# Editing a nanobody against a barstar-like protein

A leucine on one helix of our target lies at the center of the binding site, with nanobody side chains gathered around it and charged residues on either side. The target is a barstar domain-containing protein from a Flavobacteriales bacterium.

Target sequence: MDSITVMLDGTDVPNLRLFFKEIVKELQFPRYTNNIQTFEEQINDLSWLNGDKVRISISNAKNFLIEEDQQIRKTILGILLAAMENDQASSPILVIVSKD

Starting nanobody: QVQLVESGGGVVQPGRSLRLSCAASGSTFDIIYMGWYRQAPGKQRELVASIIVATGRTNYADSVKGRFTISRDNSKNTMYLQMNSLKPEDTAVYYCYAYLVPTRGGEILLEDAYWGQGTQVTVSS

Co-folded model of the target and the binder:
Amino acid sequence: MDSITVMLDGTDVPNLRLFFKEIVKELQFPRYTNNIQTFEEQINDLSWLNGDKVRISISNAKNFLIEEDQQIRKTILGILLAAMENDQASSPILVIVSKD
Amino acid sequence: QVQLVESGGGVVQPGRSLRLSCAASGSTFDIIYMGWYRQAPGKQRELVASIIVATGRTNYADSVKGRFTISRDNSKNTMYLQMNSLKPEDTAVYYCYAYLVPTRGGEILLEDAYWGQGTQVTVSS
């Protein structure tokens, strides 16, 4: 069982488009992802990763999705937290958010 | 400072119901994700139920599906766990937990979850 680490500098992902671009690339999402619903479905699936452990580290948290309204930022963080606790997912996820 | 306070635990017979409450106090924060864990003596803490605040989407452990319901009352900043058809296996200390962000604009600092001190639920005849 291998692991995948996604390291996102919050300053590089100030909006959803850039965040989805990085997540899709790093986690190899098989479906086109340009909206929150599709993101949520795939982050809770991960079957294409064959049980690999996933670590998502988001640094510079104050800049993460800073161009989005607060409700969108809360929604994305909530989805990530729920995916981390989802025991039905094929690959376990650890999410870390830090100031720096 | 942020405080989470559980209430509603007690001793009940199998088949009965209890309702747990978790009141959050403090200013300048928003709760983004919250729920309940439980820990029986000699066992690891396990997830019971959780909710994504922004979407209302819930998650339940298989052992409680259909019997327990998590809900929130935003006007009172309080979360509830309705526990029906209680079984001896549900005996545990129940902890509420929450992930918070400051309500001041722009800044999201996501740290470890905040935890309550726990409330005992005992199901026995």

Residues are numbered sequentially along each chain, not by an antibody scheme. Every structure and binding change here is a computer prediction, not an observation.

That leucine is the target's L81, in a helical stretch that includes K74, G78, A82 and E85. Each mutant makes one edit to the nanobody and is compared with the working design, the best version so far.

## 1. What does D30Y do?

D30, in CDR1, packs against the target's K74 and forms a salt bridge with it.

Result: Computed binding goes down. Tyrosine still touches K74, but its ring probably cannot make up for the lost charge pairing.

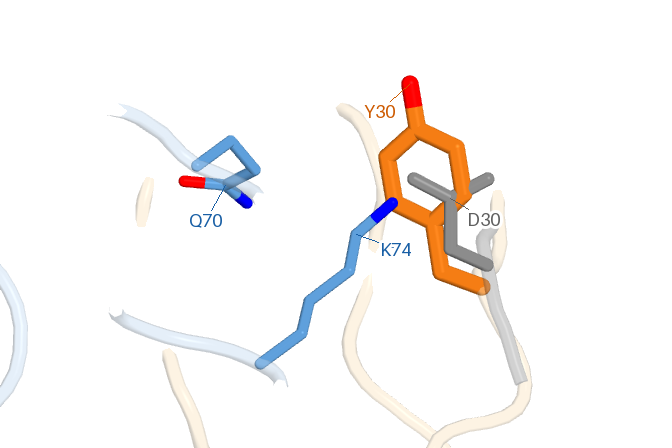
D30Y beside the target's Q70 and K74, with the old side chain in gray, the new one in orange and target residues in blue. Each close-up shows one of several predicted models, with close polar atoms joined by dashes; only those that persist from model to model count as bonds in the text.

## 2. How does I108L fare?

I108, in CDR3, rests on the target's R73 and L77.

Result: The mutant is superior by the score and becomes the working design. Leucine keeps both contacts, and the neighboring L109 gains one with the target's S98. Moving the side chain's branch point may let the loop settle better.

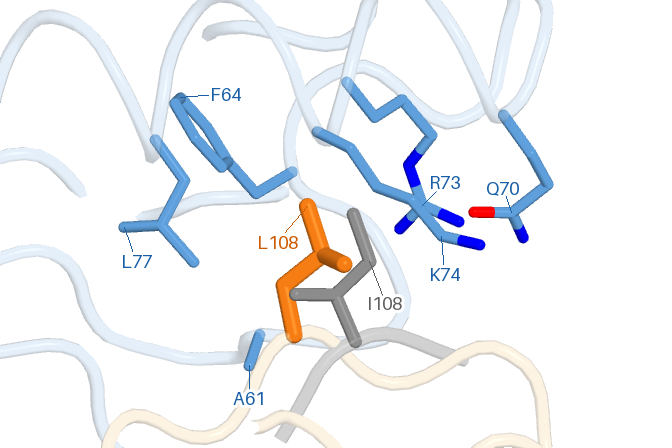
I108L near the target's F64, R73 and L77.

## 3. What happens with Y33H?

Y33, in CDR1, lies across the target's L81, A82 and E85.

Result: Computed binding drops sharply. Histidine touches the same residues and hydrogen-bonds to E85, which also gains the nanobody's Y97 as a partner but loses its bond to Y37. The smaller, more polar ring may cover this patch less well.

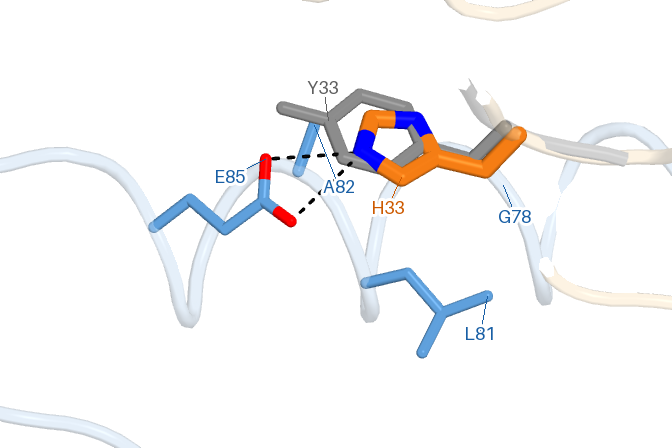
Y33H with the target's L81, A82 and E85.

## 4. What comes of T55R?

T55, in CDR2, only grazes the target's T75.

Result: The edit is expected to hurt badly. Arginine reaches the target's T75 and I79 and forms a salt bridge with E40, while L108 picks up the target's F64. These gains don't explain the loss, though competition with the nanobody's R57, already paired with E40, might.

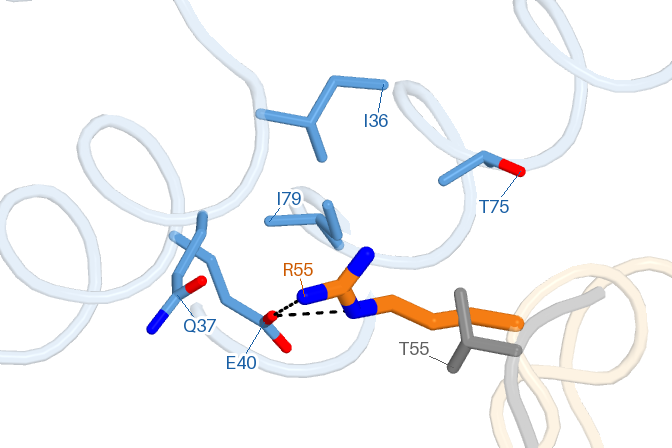
T55R near the target's E40, T75 and I79.

## 5. How does L110Q compare?

L110, in CDR3, packs between the target's helical L81 and V97 on a strand.

Result: This mutant is far inferior by the score. Glutamine finds no stable contact, the nanobody shifts, and CDR3 loses its hold on the target's R73 and K62. A polar amide seems a poor anchor in this greasy spot.

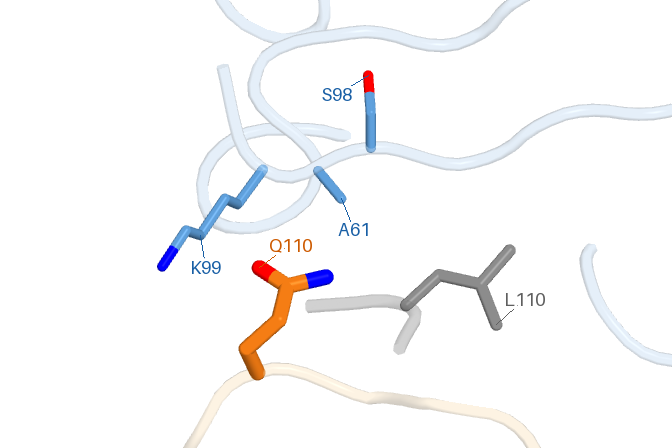
L110Q with the target's A61, S98 and K99, the old binder overlaid on the new pose.

## 6. What does A54E change?

A54, in CDR2, touches the target's T75.

Result: Computed binding goes up, and E54 joins the working design. Glutamate keeps T75 and extends to the target's K74. No salt bridge appears here, but a negative charge near that lysine is plausibly favorable.

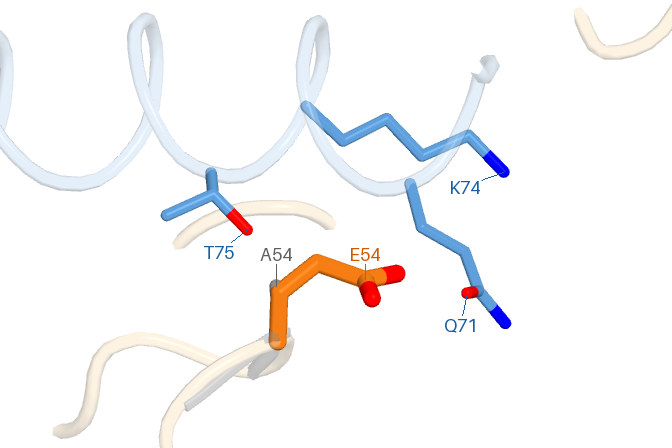
A54E beside the target's Q71, K74 and T75.

## 7. What about Y33S?

Serine keeps a hydroxyl but removes the CDR1 ring that covers the target's L81, A82 and E85.

Result: The edit is expected to hurt greatly, and the complex has no reliable predicted arrangement. Together with histidine, this suggests the position needs a broad ring more than a hydrogen-bonding group.

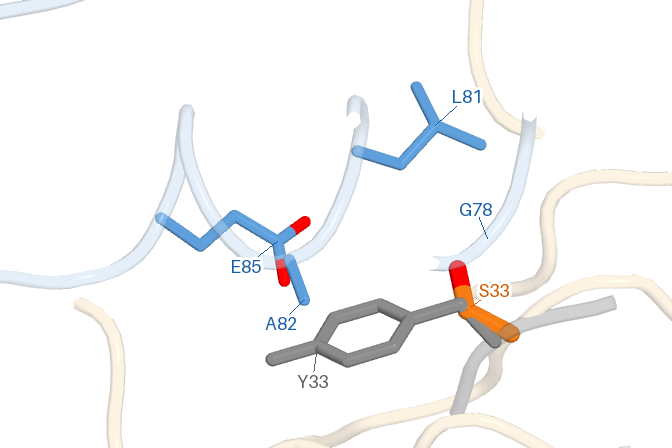
Y33S with the target's L81, A82 and E85.

## 8. Where does L108F lead?

The working design's L108 sits against the target's R73 and L77.

Result: Computed binding is about the same, so leucine stays. Phenylalanine adds the target's F64 and K74. Elsewhere, E54 and V101 engage K74 and Y97 bonds to E85, but Y99 loses its E85 bond and E107 leaves the target's K62. The gains and losses may cancel.

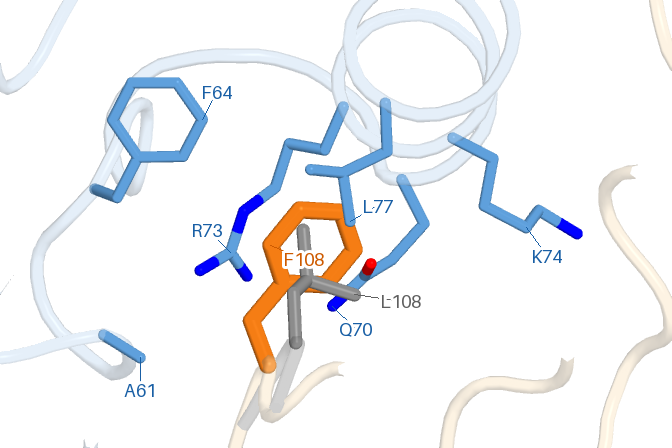
L108F among the target's F64, R73, K74 and L77.

## 9. How does Y99K do?

Y99, in CDR3, packs on the target's L81, M84 and E85 and hydrogen-bonds to E85.

Result: Computed binding falls steeply. Lysine keeps only L81 and never pairs with E85, although E54 gains a salt bridge to the target's K74. A flexible chain apparently cannot replace the ring's packing and well-placed hydroxyl.

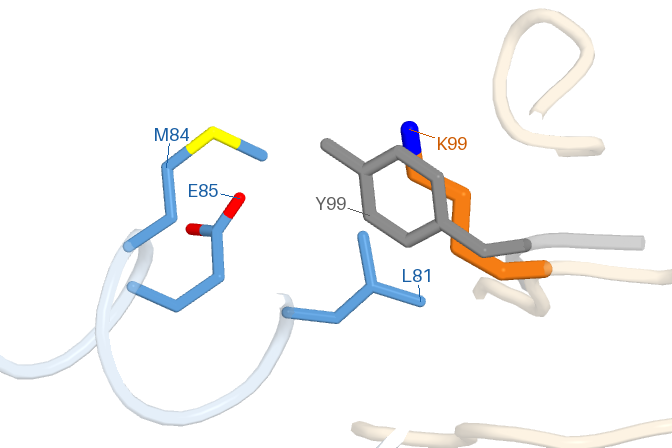
Y99K facing the target's L81, M84 and E85.

## 10. What follows from I52D?

I52, in CDR2, nestles against the target's G78, I79 and A82.

Result: The mutant is much inferior by the score, with no dependable binding pose. Burying a carboxylate on this nonpolar helix face, near the target's E40, is probably costly.

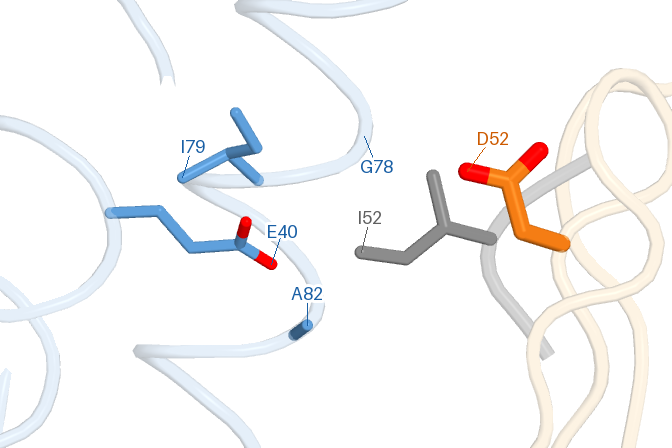
I52D near the target's E40, G78, I79 and A82.

## 11. What is the effect of L110W?

Tryptophan brings a large ring system to where L110 meets the target's L81 and V97.

Result: Computed binding goes far down, and the nanobody cannot be placed with confidence. Tryptophan is hydrophobic, but likely too bulky for the gap between helix and strand.

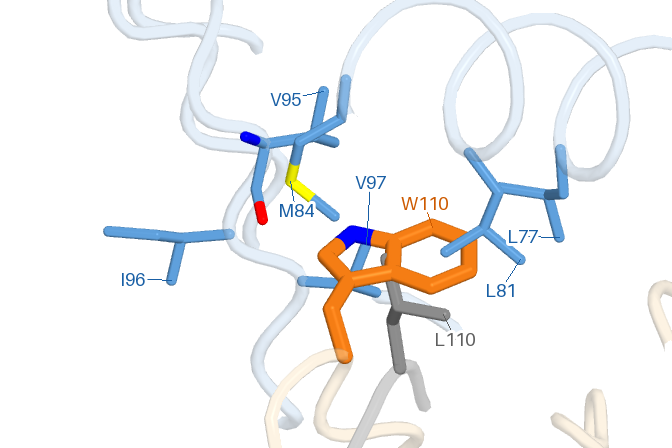
L110W with the target's L77, L81, M84 and V97.

## 12. How does I52L turn out?

Leucine rearranges the same atoms with which I52 touches the target's G78, I79 and A82.

Result: The swap is expected to hurt a great deal. Leucine keeps G78 and I79 but loses A82. Isoleucine's branch close to the backbone may be what fits the shallow surface over the glycine.

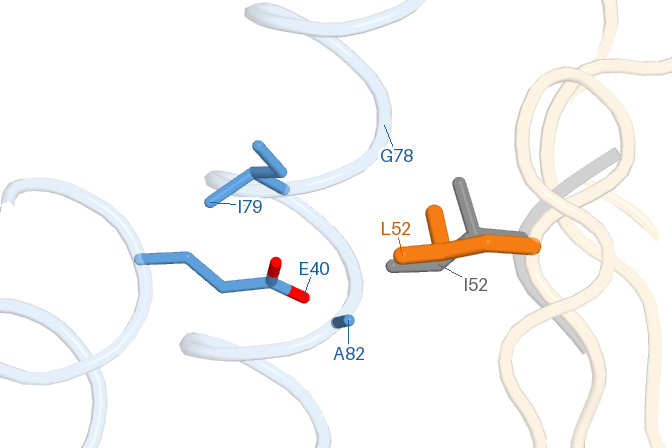
I52L against the target's G78, I79 and A82.

## 13. And I52K?

This edit puts a long, positive side chain in I52's place over the target's G78, I79 and A82.

Result: By the score it is far inferior, and its pose is uncertain. The target's nearby E40 offers no apparent rescue. All the substitutions here point to a need for both nonpolar character and a particular shape.

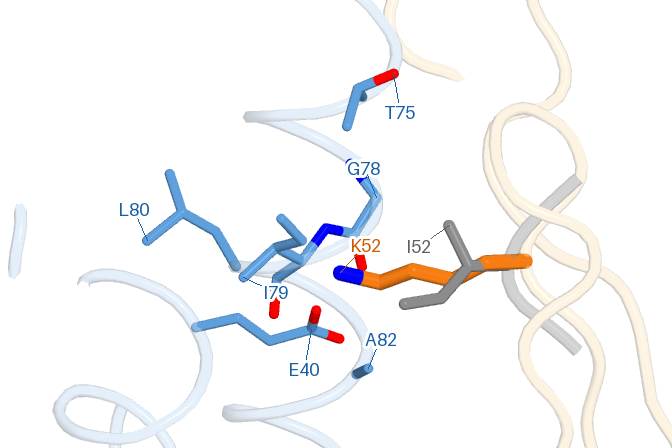
I52K near the target's E40, G78, I79 and A82, the mutant overlaid on the earlier design's pose.

## 14. What does L110G do?

Glycine removes the side chain with which L110 touches the target's L81 and V97.

Result: Computed binding plunges, and no convincing pose emerges. Glycine likely leaves a hole and loosens the loop. With glutamine and tryptophan, it suggests a spot suited to a medium-sized hydrophobe.

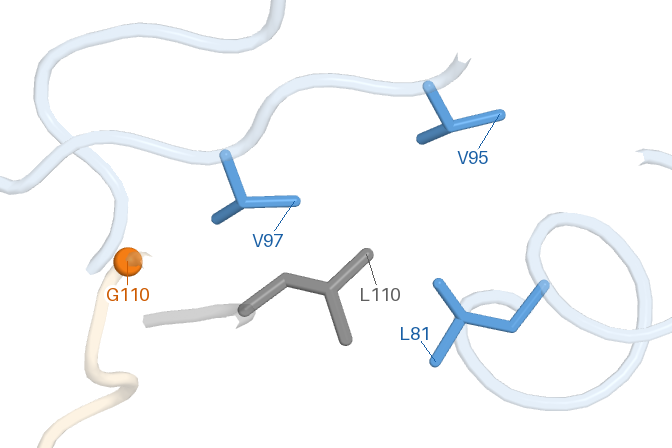
L110G with the target's L81, V95 and V97.

## 15. How does I32L fare?

I32, in CDR1, packs along the target's K74, L77 and L81.

Result: The edit is expected to hurt severely, leaving the docking in doubt. There are no trustworthy new contacts to explain this, but isoleucine's shape may matter for helix packing or the loop's own conformation.

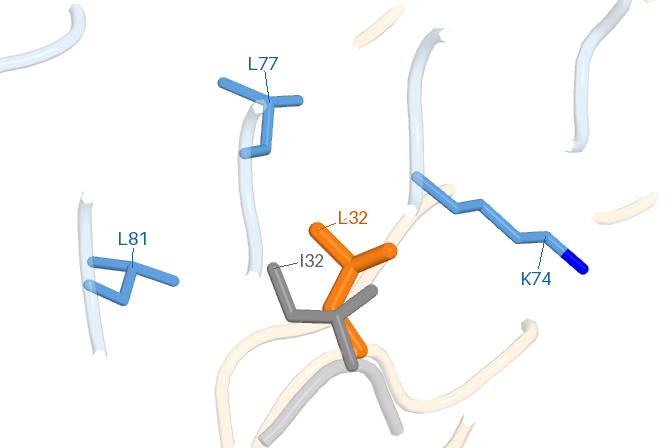
I32L alongside the target's K74, L77 and L81.

## 16. What happens with Y97S?

Y97, at the base of CDR3, only brushes the target's E85 in the working design.

Result: The edit is expected to help and is carried forward. Serine makes no lasting target contact, but the nanobody's framework L47 gains a backbone hydrogen bond to the target's D87. Removing a little-used ring may let the framework sit closer.

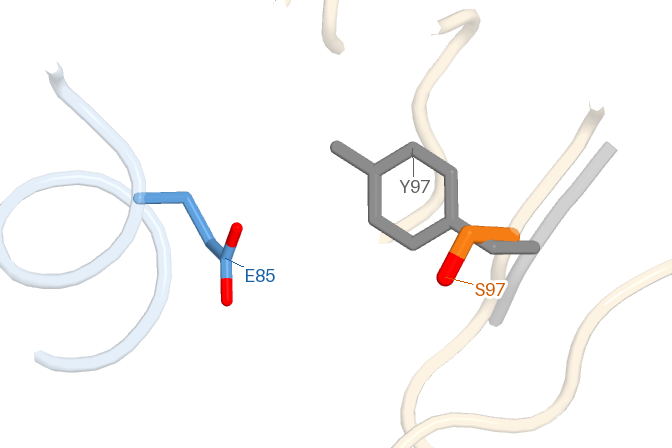
Y97S near the target's E85.

## 17. What comes of E54K?

E54 now touches the target's Q71 and T75, and lysine reverses its charge.

Result: Computed binding goes down sharply, with no well-defined pose. Repulsion from the target's nearby R73 and K74 would explain why glutamate ranks above alanine here while lysine does so poorly.

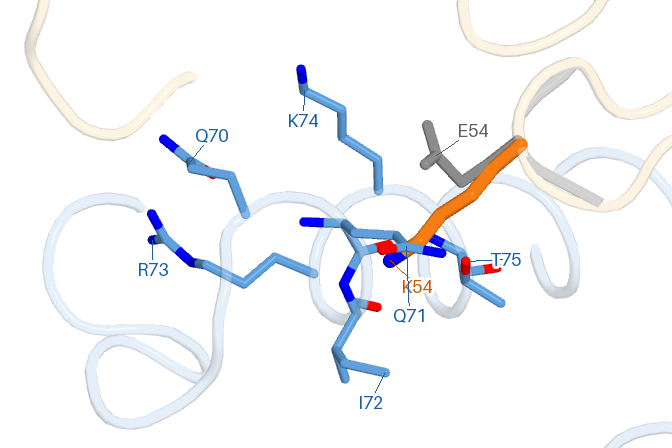
E54K near the target's Q71, R73, K74 and T75, the mutant overlaid on the earlier design's pose.

## What this target wants

The best design combines I108L, A54E and Y97S. It is far superior to the start by the score, and its interface is predicted with confidence.

Final nanobody: QVQLVESGGGVVQPGRSLRLSCAASGSTFDIIYMGWYRQAPGKQRELVASIIVETGRTNYADSVKGRFTISRDNSKNTMYLQMNSLKPEDTAVYYCSAYLVPTRGGELLLEDAYWGQGTQVTVSS

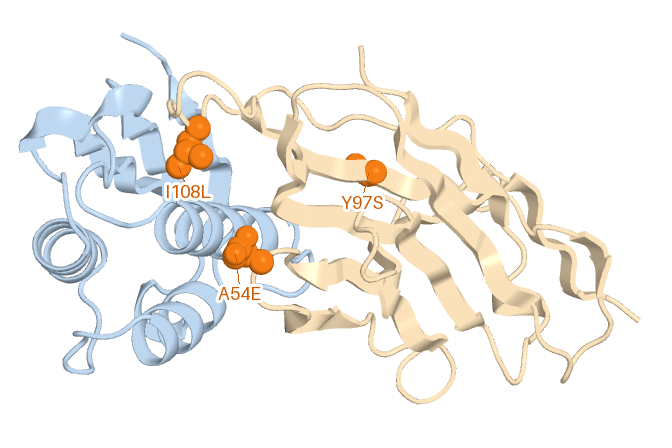
The final complex, with the target in pale blue, the nanobody in pale orange and side chains that differ from the start as orange spheres.

The predictions favor a closely fitted hydrophobic core. The nanobody's I32 and I52 lie along the helix, tyrosines at 33 and 99 cover the target's L81 and E85, and L110 spans the target's L81 and V97. Avoid shrinking or charging these anchors, enlarging L110, or treating leucine as interchangeable with I32 or I52.

Around that core, the predictions favor acidic residues at nanobody positions 30 and 54, near the target's K74. Position 108 does well with leucine or phenylalanine, and 97 does better with a small serine than with tyrosine. Avoid lysine at 54 and arginine at 55, even though the latter makes a salt bridge: extra contacts alone do not raise predicted binding.